# Tuning a minibinder against a GIY-YIG nuclease family protein

The target, a GIY-YIG nuclease family protein from Bacillaceae: MDKQQLKRDYKQTHTLMGVYTITNLVNSKMYVGSSMDLAKIINRHQFELKFKTHFNKDLQKEWDLYGKDNFSFQILEKIKPEEEIVLDYNDLNKYTNRIRDLEEKWHEALRADDKYVVKI

The starting design, a 66-residue minibinder: MTEEEVIKTTATMNAEQRKKFFIKFIQENDFSEYGVTADTIRAFNEEELDFFLDFIAKVLRKRAAQ

A model of the two together, with the target as the first chain:
């Protein structure tokens, strides 16, 4: 019995990668980003904004001014890792490059749709 | 301390040890621009302590580049 393989399969099934936005609902400004773990990155942004440690000073200022209830966190696109993939250095780099490319594609698409969007 | 040294040093610490280390660290390394205080850090849960370590690492990387 391979309990280590079962644990890896379980983690892969529950980890979602992809592209997300944080939208200021007062001024419609969108901040686009990507992450290997969408649930974790949303929690991290909320922590950083709550405790005023966020490196994006524009987002931090807007959050402080307008309050958390005026921001929307949305996932634009998800990528699930393939179930047969054993995580190693090369597989991780492929997914990192894929979500970076996907983020840029969404950034350009939103700008082409005349949205006020910046990178997070 | 470098980003790598902070990560290695805190890797074996429990939550109370990390709070004590972080409180001393922000006082000795001038984190006053960020508004984080000892009281803030004392209230962190485990996940928040992990996020704060990553924040310290980002600040150290930024300062090393300048």
């Amino acid at each position: 019995m391979d309990k280590q393989q079962l644990k890896r399969d379980y983690k892969q099934t529950h980890t979602l990668m992809g592209v997300y936005t944080i939208t200021n609902l007062v001024n419609s400004k969108m901040y686009v980003g990507s992450s290997m773990d969408l649930a974790k990155i949303i929690n991290r942004h909320q922590f950083e904004l709550k405790f005023k440690t966020h490196f994006n000073k524009d987002l931090q200022k807007e959050w402080d001014l307008y309050g958390k209830d005026n921001f929307s966190f949305q996932i634009l696109e998800k990528i699930k890792p393939e179930e047969e993939i054993v995580l190693d250095y090369n597989d991780l780099n492929k997914y990192t490059n894929r979500i970076r490319d996907l983020e840029e594609k969404w950034h350009e698409a939103l700008r082409a749709d005349d949205k006020y969007v910046v990178k997070i | 301390m470098t980003e790598e040294e902070v990560i290695k040093t805190t890797a074996t610490m429990n939550a109370e040890q990390r709070k004590k280390f972080f409180i001393k660290f922000i006082q000795e390394n001038d984190f006053s621009e960020y508004g984080v205080t000892a009281d803030t850090i004392r209230a962190f849960n485990e996940e928040e302590l992990d996020f704060f370590l990553d924040f310290i690492a980002k600040v150290l990387r930024k300062r090393a580049a300048q």

The site ran along a helical stretch of the target and into a loop. It offered aromatic side chains (F47, F51, F55) among charged and polar ones (K40, N43, R44, E48, K52, T53). The starting binder met it mainly with helix 4, along with T40 in helix 3 and F44 in the intervening loop.

Nothing here was measured in a lab; structures and outcomes alike are computed predictions. Each variant introduced mutations into the working design, meaning the best binder so far.

## 1. F51M + K62P

The F51M + K62P variant was predicted to bind far worse than the starting design. In helix 4, binder F51 had rested against target K40, N43, R44 and F47, whereas methionine reached only R44 and F47. Proline lost binder K62's contact with target F55 and may also have strained the helix.

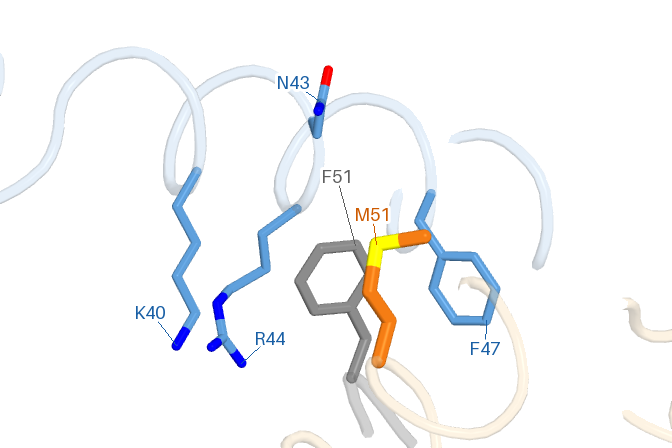
F51M, with the old side chain in gray, the new one in orange, and target K40, N43, R44 and F47 in blue. Dashes in these pictures mark polar contacts in a single prediction; the text counts only contacts that most of the models share.

## 2. E48D + K58M

For mutant E48D + K58M, modelled binding was greatly diminished. The shorter aspartate still touched target F47, but methionine gave up binder K58's salt bridge to target E48. Helix 4 positions 55, 58, 59 and 62 all lost contact with target F55, suggesting that this end of the helix had loosened.

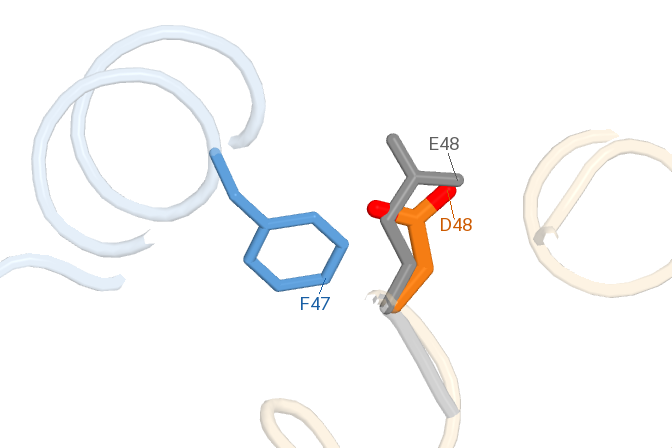
E48D beside target F47, with the old binder laid onto the new pose.

## 3. E48W + D54Y

The binder with E48W + D54Y was a much weaker predicted hit than the working design. In helix 4, binder E48 had leaned on target F47, and D54 had paired with target R44. Tyrosine cannot supply that negative charge, but the variant's placement was too uncertain to show what either bulky ring did.

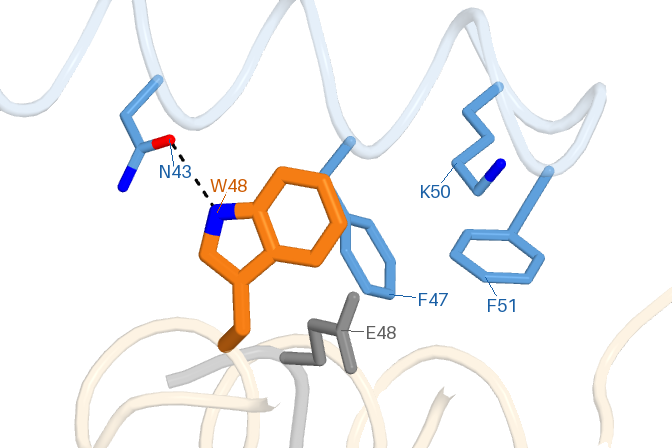
E48W near target N43, F47, K50 and F51.

## 4. Y34R + F52M

Y34R + F52M gave a better predicted binder and became the working design. Binder Y34, in a loop, had only grazed target F51, K52 and F55, while arginine hydrogen-bonded to the backbone of target K52. In helix 4, M52 kept the old ring's contact with target F47.

The new hydrogen bond may have helped, though neither mutation was tested alone. The gain came despite losing binder K58's salt bridge, D54's packing against target R44 and binder F55's contact with target F55.

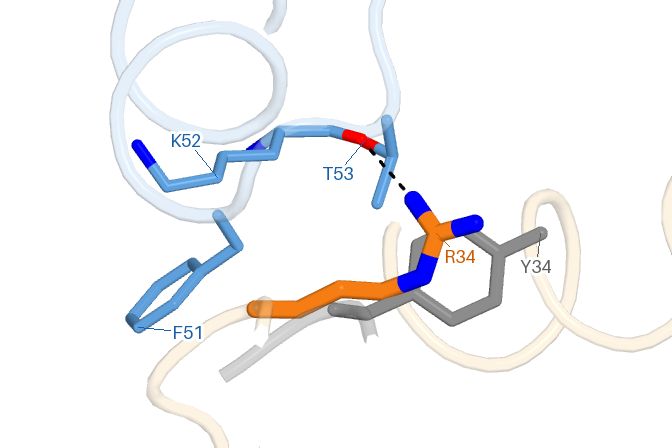
Y34R near target F51, K52 and T53, with the old binder laid onto the new pose.

## 5. F55M + A57V

The F55M + A57V variant was expected to bind far worse. Binder F55 had touched target T53, while A57 had no lasting target contact. Valine's branched side chain may have suited helix 4 poorly, but there was no reliable bound structure to inspect.

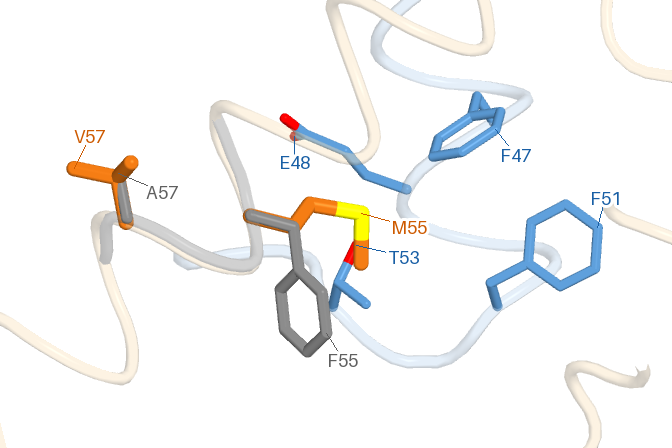
F55M and A57V near target F47, E48, F51 and T53, with the variant laid onto the earlier pose.

## 6. F44M + F55M

For mutant F44M + F55M, computed binding was enhanced, and both mutations were kept. Binder loop residue M44 retained contact with target F47 and F51. In helix 4, M55 reached target F51 as well as T53, perhaps because a flexible chain fitted around the ring more easily. F55M had also appeared in variant 5, so the accompanying mutation evidently mattered.

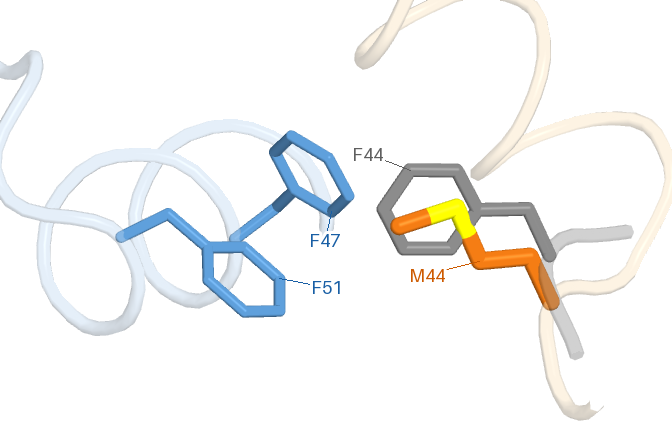
F44M beside target F47 and F51.

## 7. G35Y + E47Q

The binder with G35Y + E47Q was modelled as a much weaker hit. Its loop glycine had brushed target F51, whereas tyrosine lay against target K52. In helix 4, Q47 kept E47's hydrogen bond to target N43 but lost the accompanying packing. Removing glycine's flexibility, or a negative charge near target K40, may have been costly.

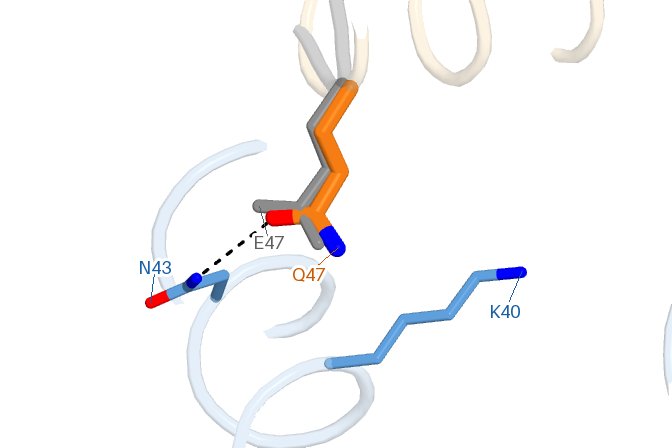
E47Q near target K40 and N43.

## 8. R34L + V36K

R34L + V36K made a far worse binder in the prediction, with no dependable placement. In the binder loop, leucine could not replace R34's side-chain hydrogen bonding, which had involved the target K52 backbone. Lysine put a charge where V36 had met target F51. Either could have hurt.

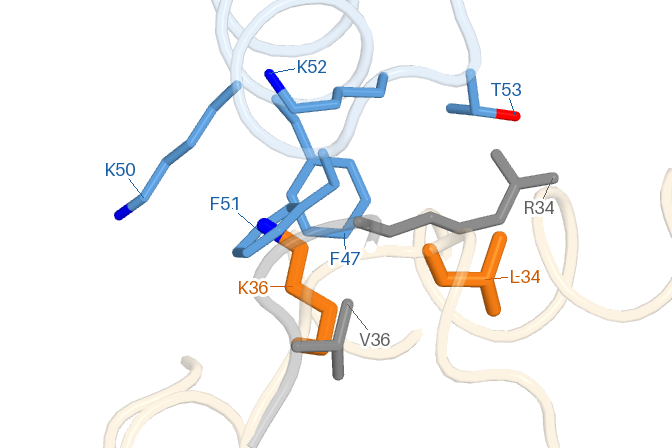
R34L and V36K near target F47, K50, F51, K52 and T53, with the variant laid onto the earlier pose.

## 9. E33D + G35K

The E33D + G35K variant was computed to bind much more weakly. In the binder loop, D33 lost a faint contact with target K52, while K35 touched target F51 and K52 and formed a backbone-to-backbone hydrogen bond with the former.

Changes elsewhere may have outweighed those gains. Binder R34 lost its hydrogen bond, M55 left target F51, and K58 came close to the similarly charged target R44.

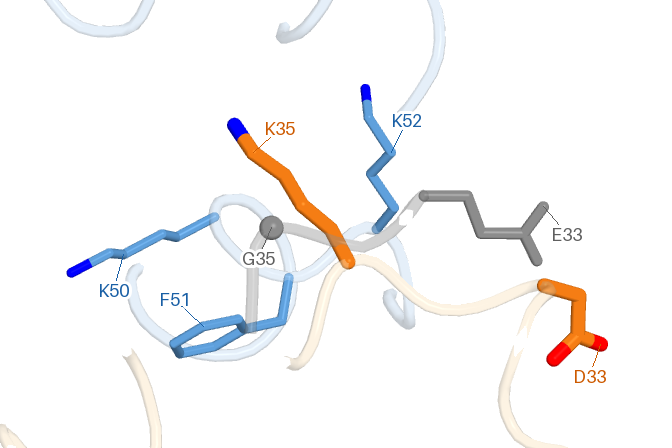
G35K and E33D near target K50, F51 and K52.

## 10. R34Q + E47W

For mutant R34Q + E47W, predicted binding fell sharply. Binder Q34 rested on target T53, and W47 spread across target A39, K40 and N43. The old hydrogen bonds to target K52 and N43 disappeared, and the added packing apparently did not compensate.

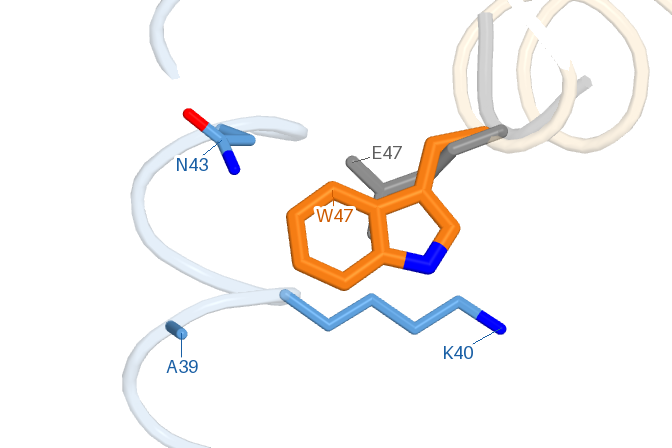
E47W beside target A39, K40 and N43.

## 11. R34K + E47M

The binder with R34K + E47M was a far weaker computed hit than the working design. Lysine preserved the loop's positive charge, but methionine lacked the carboxylate suited to hydrogen bonding with target N43. The modelled complex was too uncertain to establish a cause.

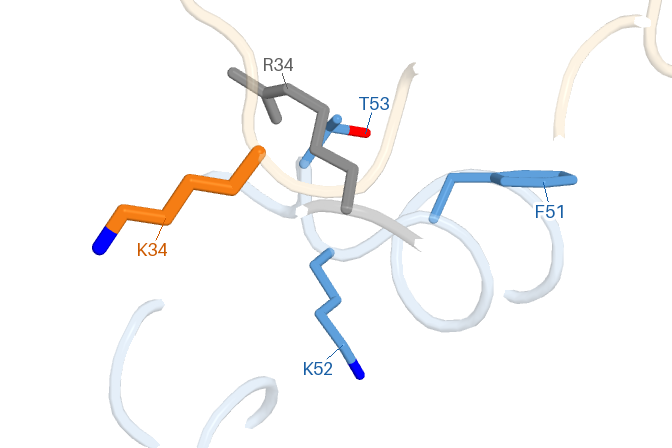
R34K near target F51, K52 and T53.

## 12. E48K + F51S

E48K + F51S produced a much worse predicted binder that could not be placed reliably. Lysine reversed a helix 4 charge beside target F47. Serine was probably too small to cover the surface that binder F51 had occupied on target K40, N43, R44 and F47.

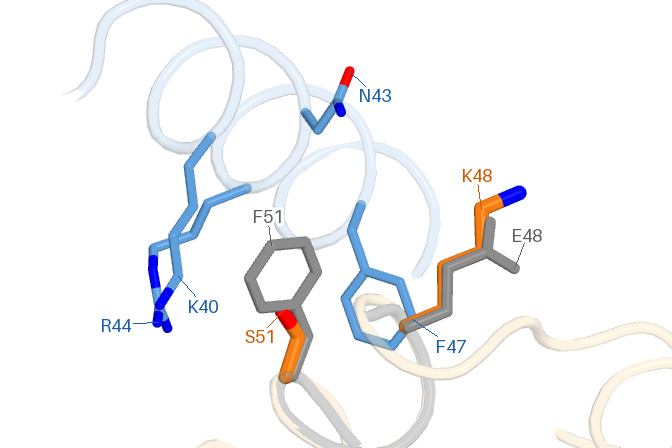
F51S and E48K near target K40, N43, R44 and F47, with the variant laid onto the earlier pose.

## 13. E48Q + D54Q

The E48Q + D54Q variant was predicted to bind far less well. Both helix 4 acids became neutral amides, ruling out binder D54's salt bridge to target R44. Lost attraction is a plausible cause, although the new contacts, including any with target F47, remained unresolved.

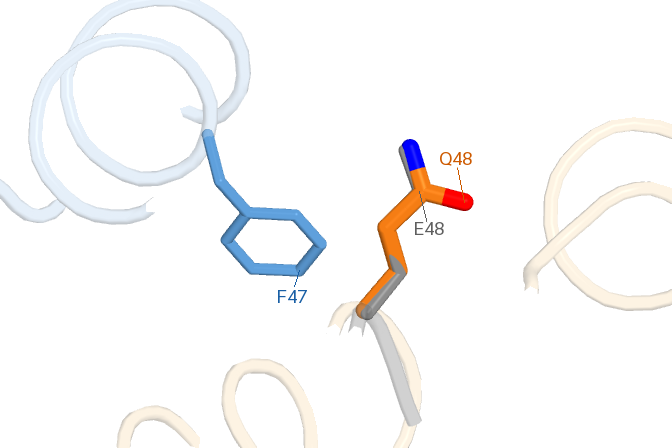
E48Q beside target F47, with the variant laid onto the earlier pose.

## 14. R34Y + T40H

For mutant R34Y + T40H, modelled binding improved, and it became the working design. The binder's original tyrosine returned, now lying against target K52 and T53 in place of arginine's hydrogen bond, so that bond was apparently dispensable here. In helix 3, H40 touched target F51 as threonine had. Ring against ring may be a better fit, but neither mutation can take sole credit.

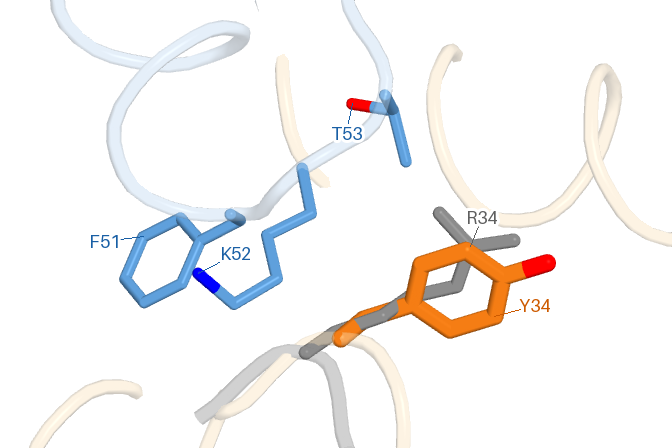
R34Y near target F51, K52 and T53.

## 15. E33F + V36L

The binder with E33F + V36L was expected to be a much weaker hit. Its E33 had skimmed target K52; F33 settled on target T53, and L36 kept valine's contact with target F51. Binder E47 gained packing against target N43, but Y34 lost target T53 and M55 lost target F51. The larger loop residues may have crowded them out.

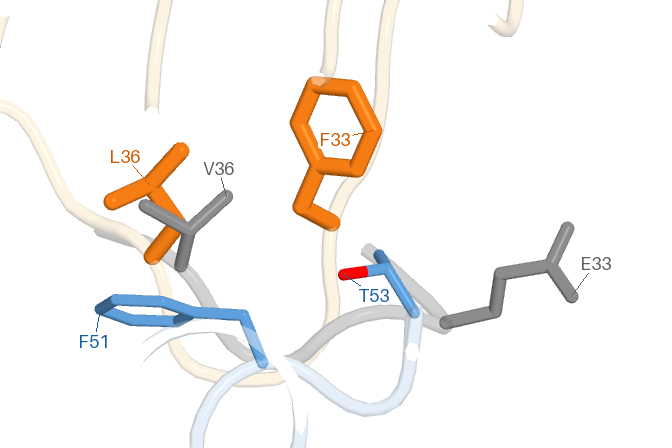
V36L and E33F beside target F51 and T53.

## 16. V36P + D54E

V36P + D54E yielded a far worse modelled binder. Proline still touched target F51, and glutamate preserved the salt bridge to target R44, so the direct contacts did not explain the drop. Elsewhere, binder Y34 lost target K52 and M55 lost target F51, possibly because proline reshaped the loop.

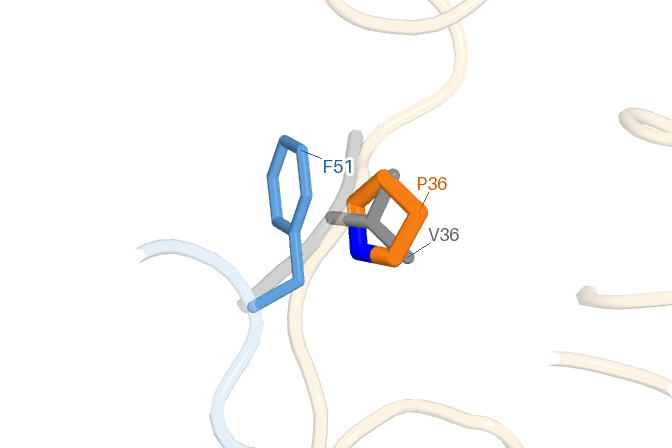
V36P beside target F51.

## 17. E47F + F51H

The E47F + F51H variant was predicted to bind much worse, and its position on the target was uncertain. Phenylalanine could not reproduce binder E47's hydrogen bond to target N43. Histidine, smaller and more polar than binder F51, may have fitted less well against target K40, N43, R44 and F47.

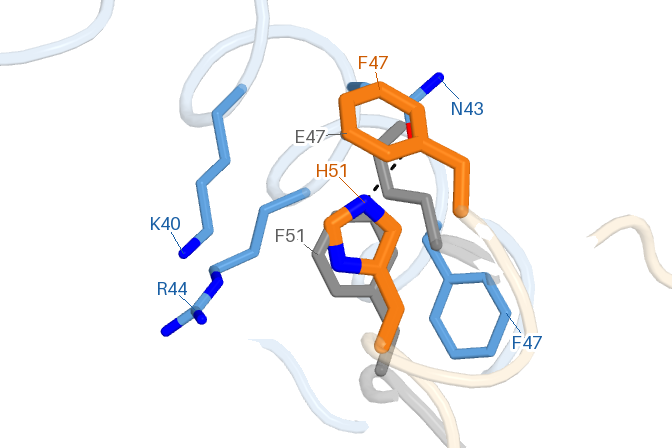
F51H and E47F near target K40, N43, R44 and F47.

## The final design

The best design was variant 14: MTEEEVIKTTATMNAEQRKKFFIKFIQENDFSEYGVTADHIRAMNEEELDFMLDMIAKVLRKRAAQ

It differed from the start by T40H + F44M + F52M + F55M and was predicted to bind far better, with a confidently modelled interface.

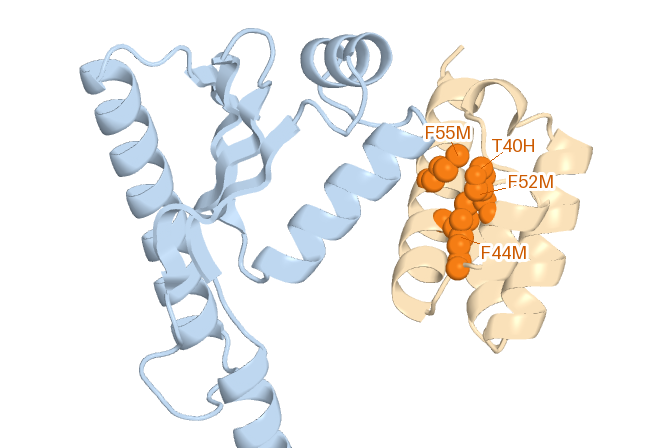
The final complex, with the target in pale blue, the binder in pale orange and side chains that differ from the start as orange spheres.

## What this target wants

The predictions favored a largely nonpolar cover over target F47 and F51. In the final design, binder M44, E48, M52 and M55 surrounded target F47, while V36, H40 and M55 met target F51. The binder's own F51 lay across target K40, N43, R44 and F47, and Y34 rested on target K52 and T53.

Around that core, they favored matched polar partners: binder E47 hydrogen-bonded to target N43, and D54 formed a salt bridge with target R44. Binder K58 paired with target E48 and hydrogen-bonded to the target T53 backbone.

Because mutations came in pairs, lessons about single positions remain inferences. Still, predicted binding fell sharply in every variant that replaced binder F51, altered the binder acids E47, E48 or D54, or changed loop residues E33, G35 or V36. The predictions favor keeping those side chains and avoiding extra loop bulk that gains new contacts at the expense of existing ones.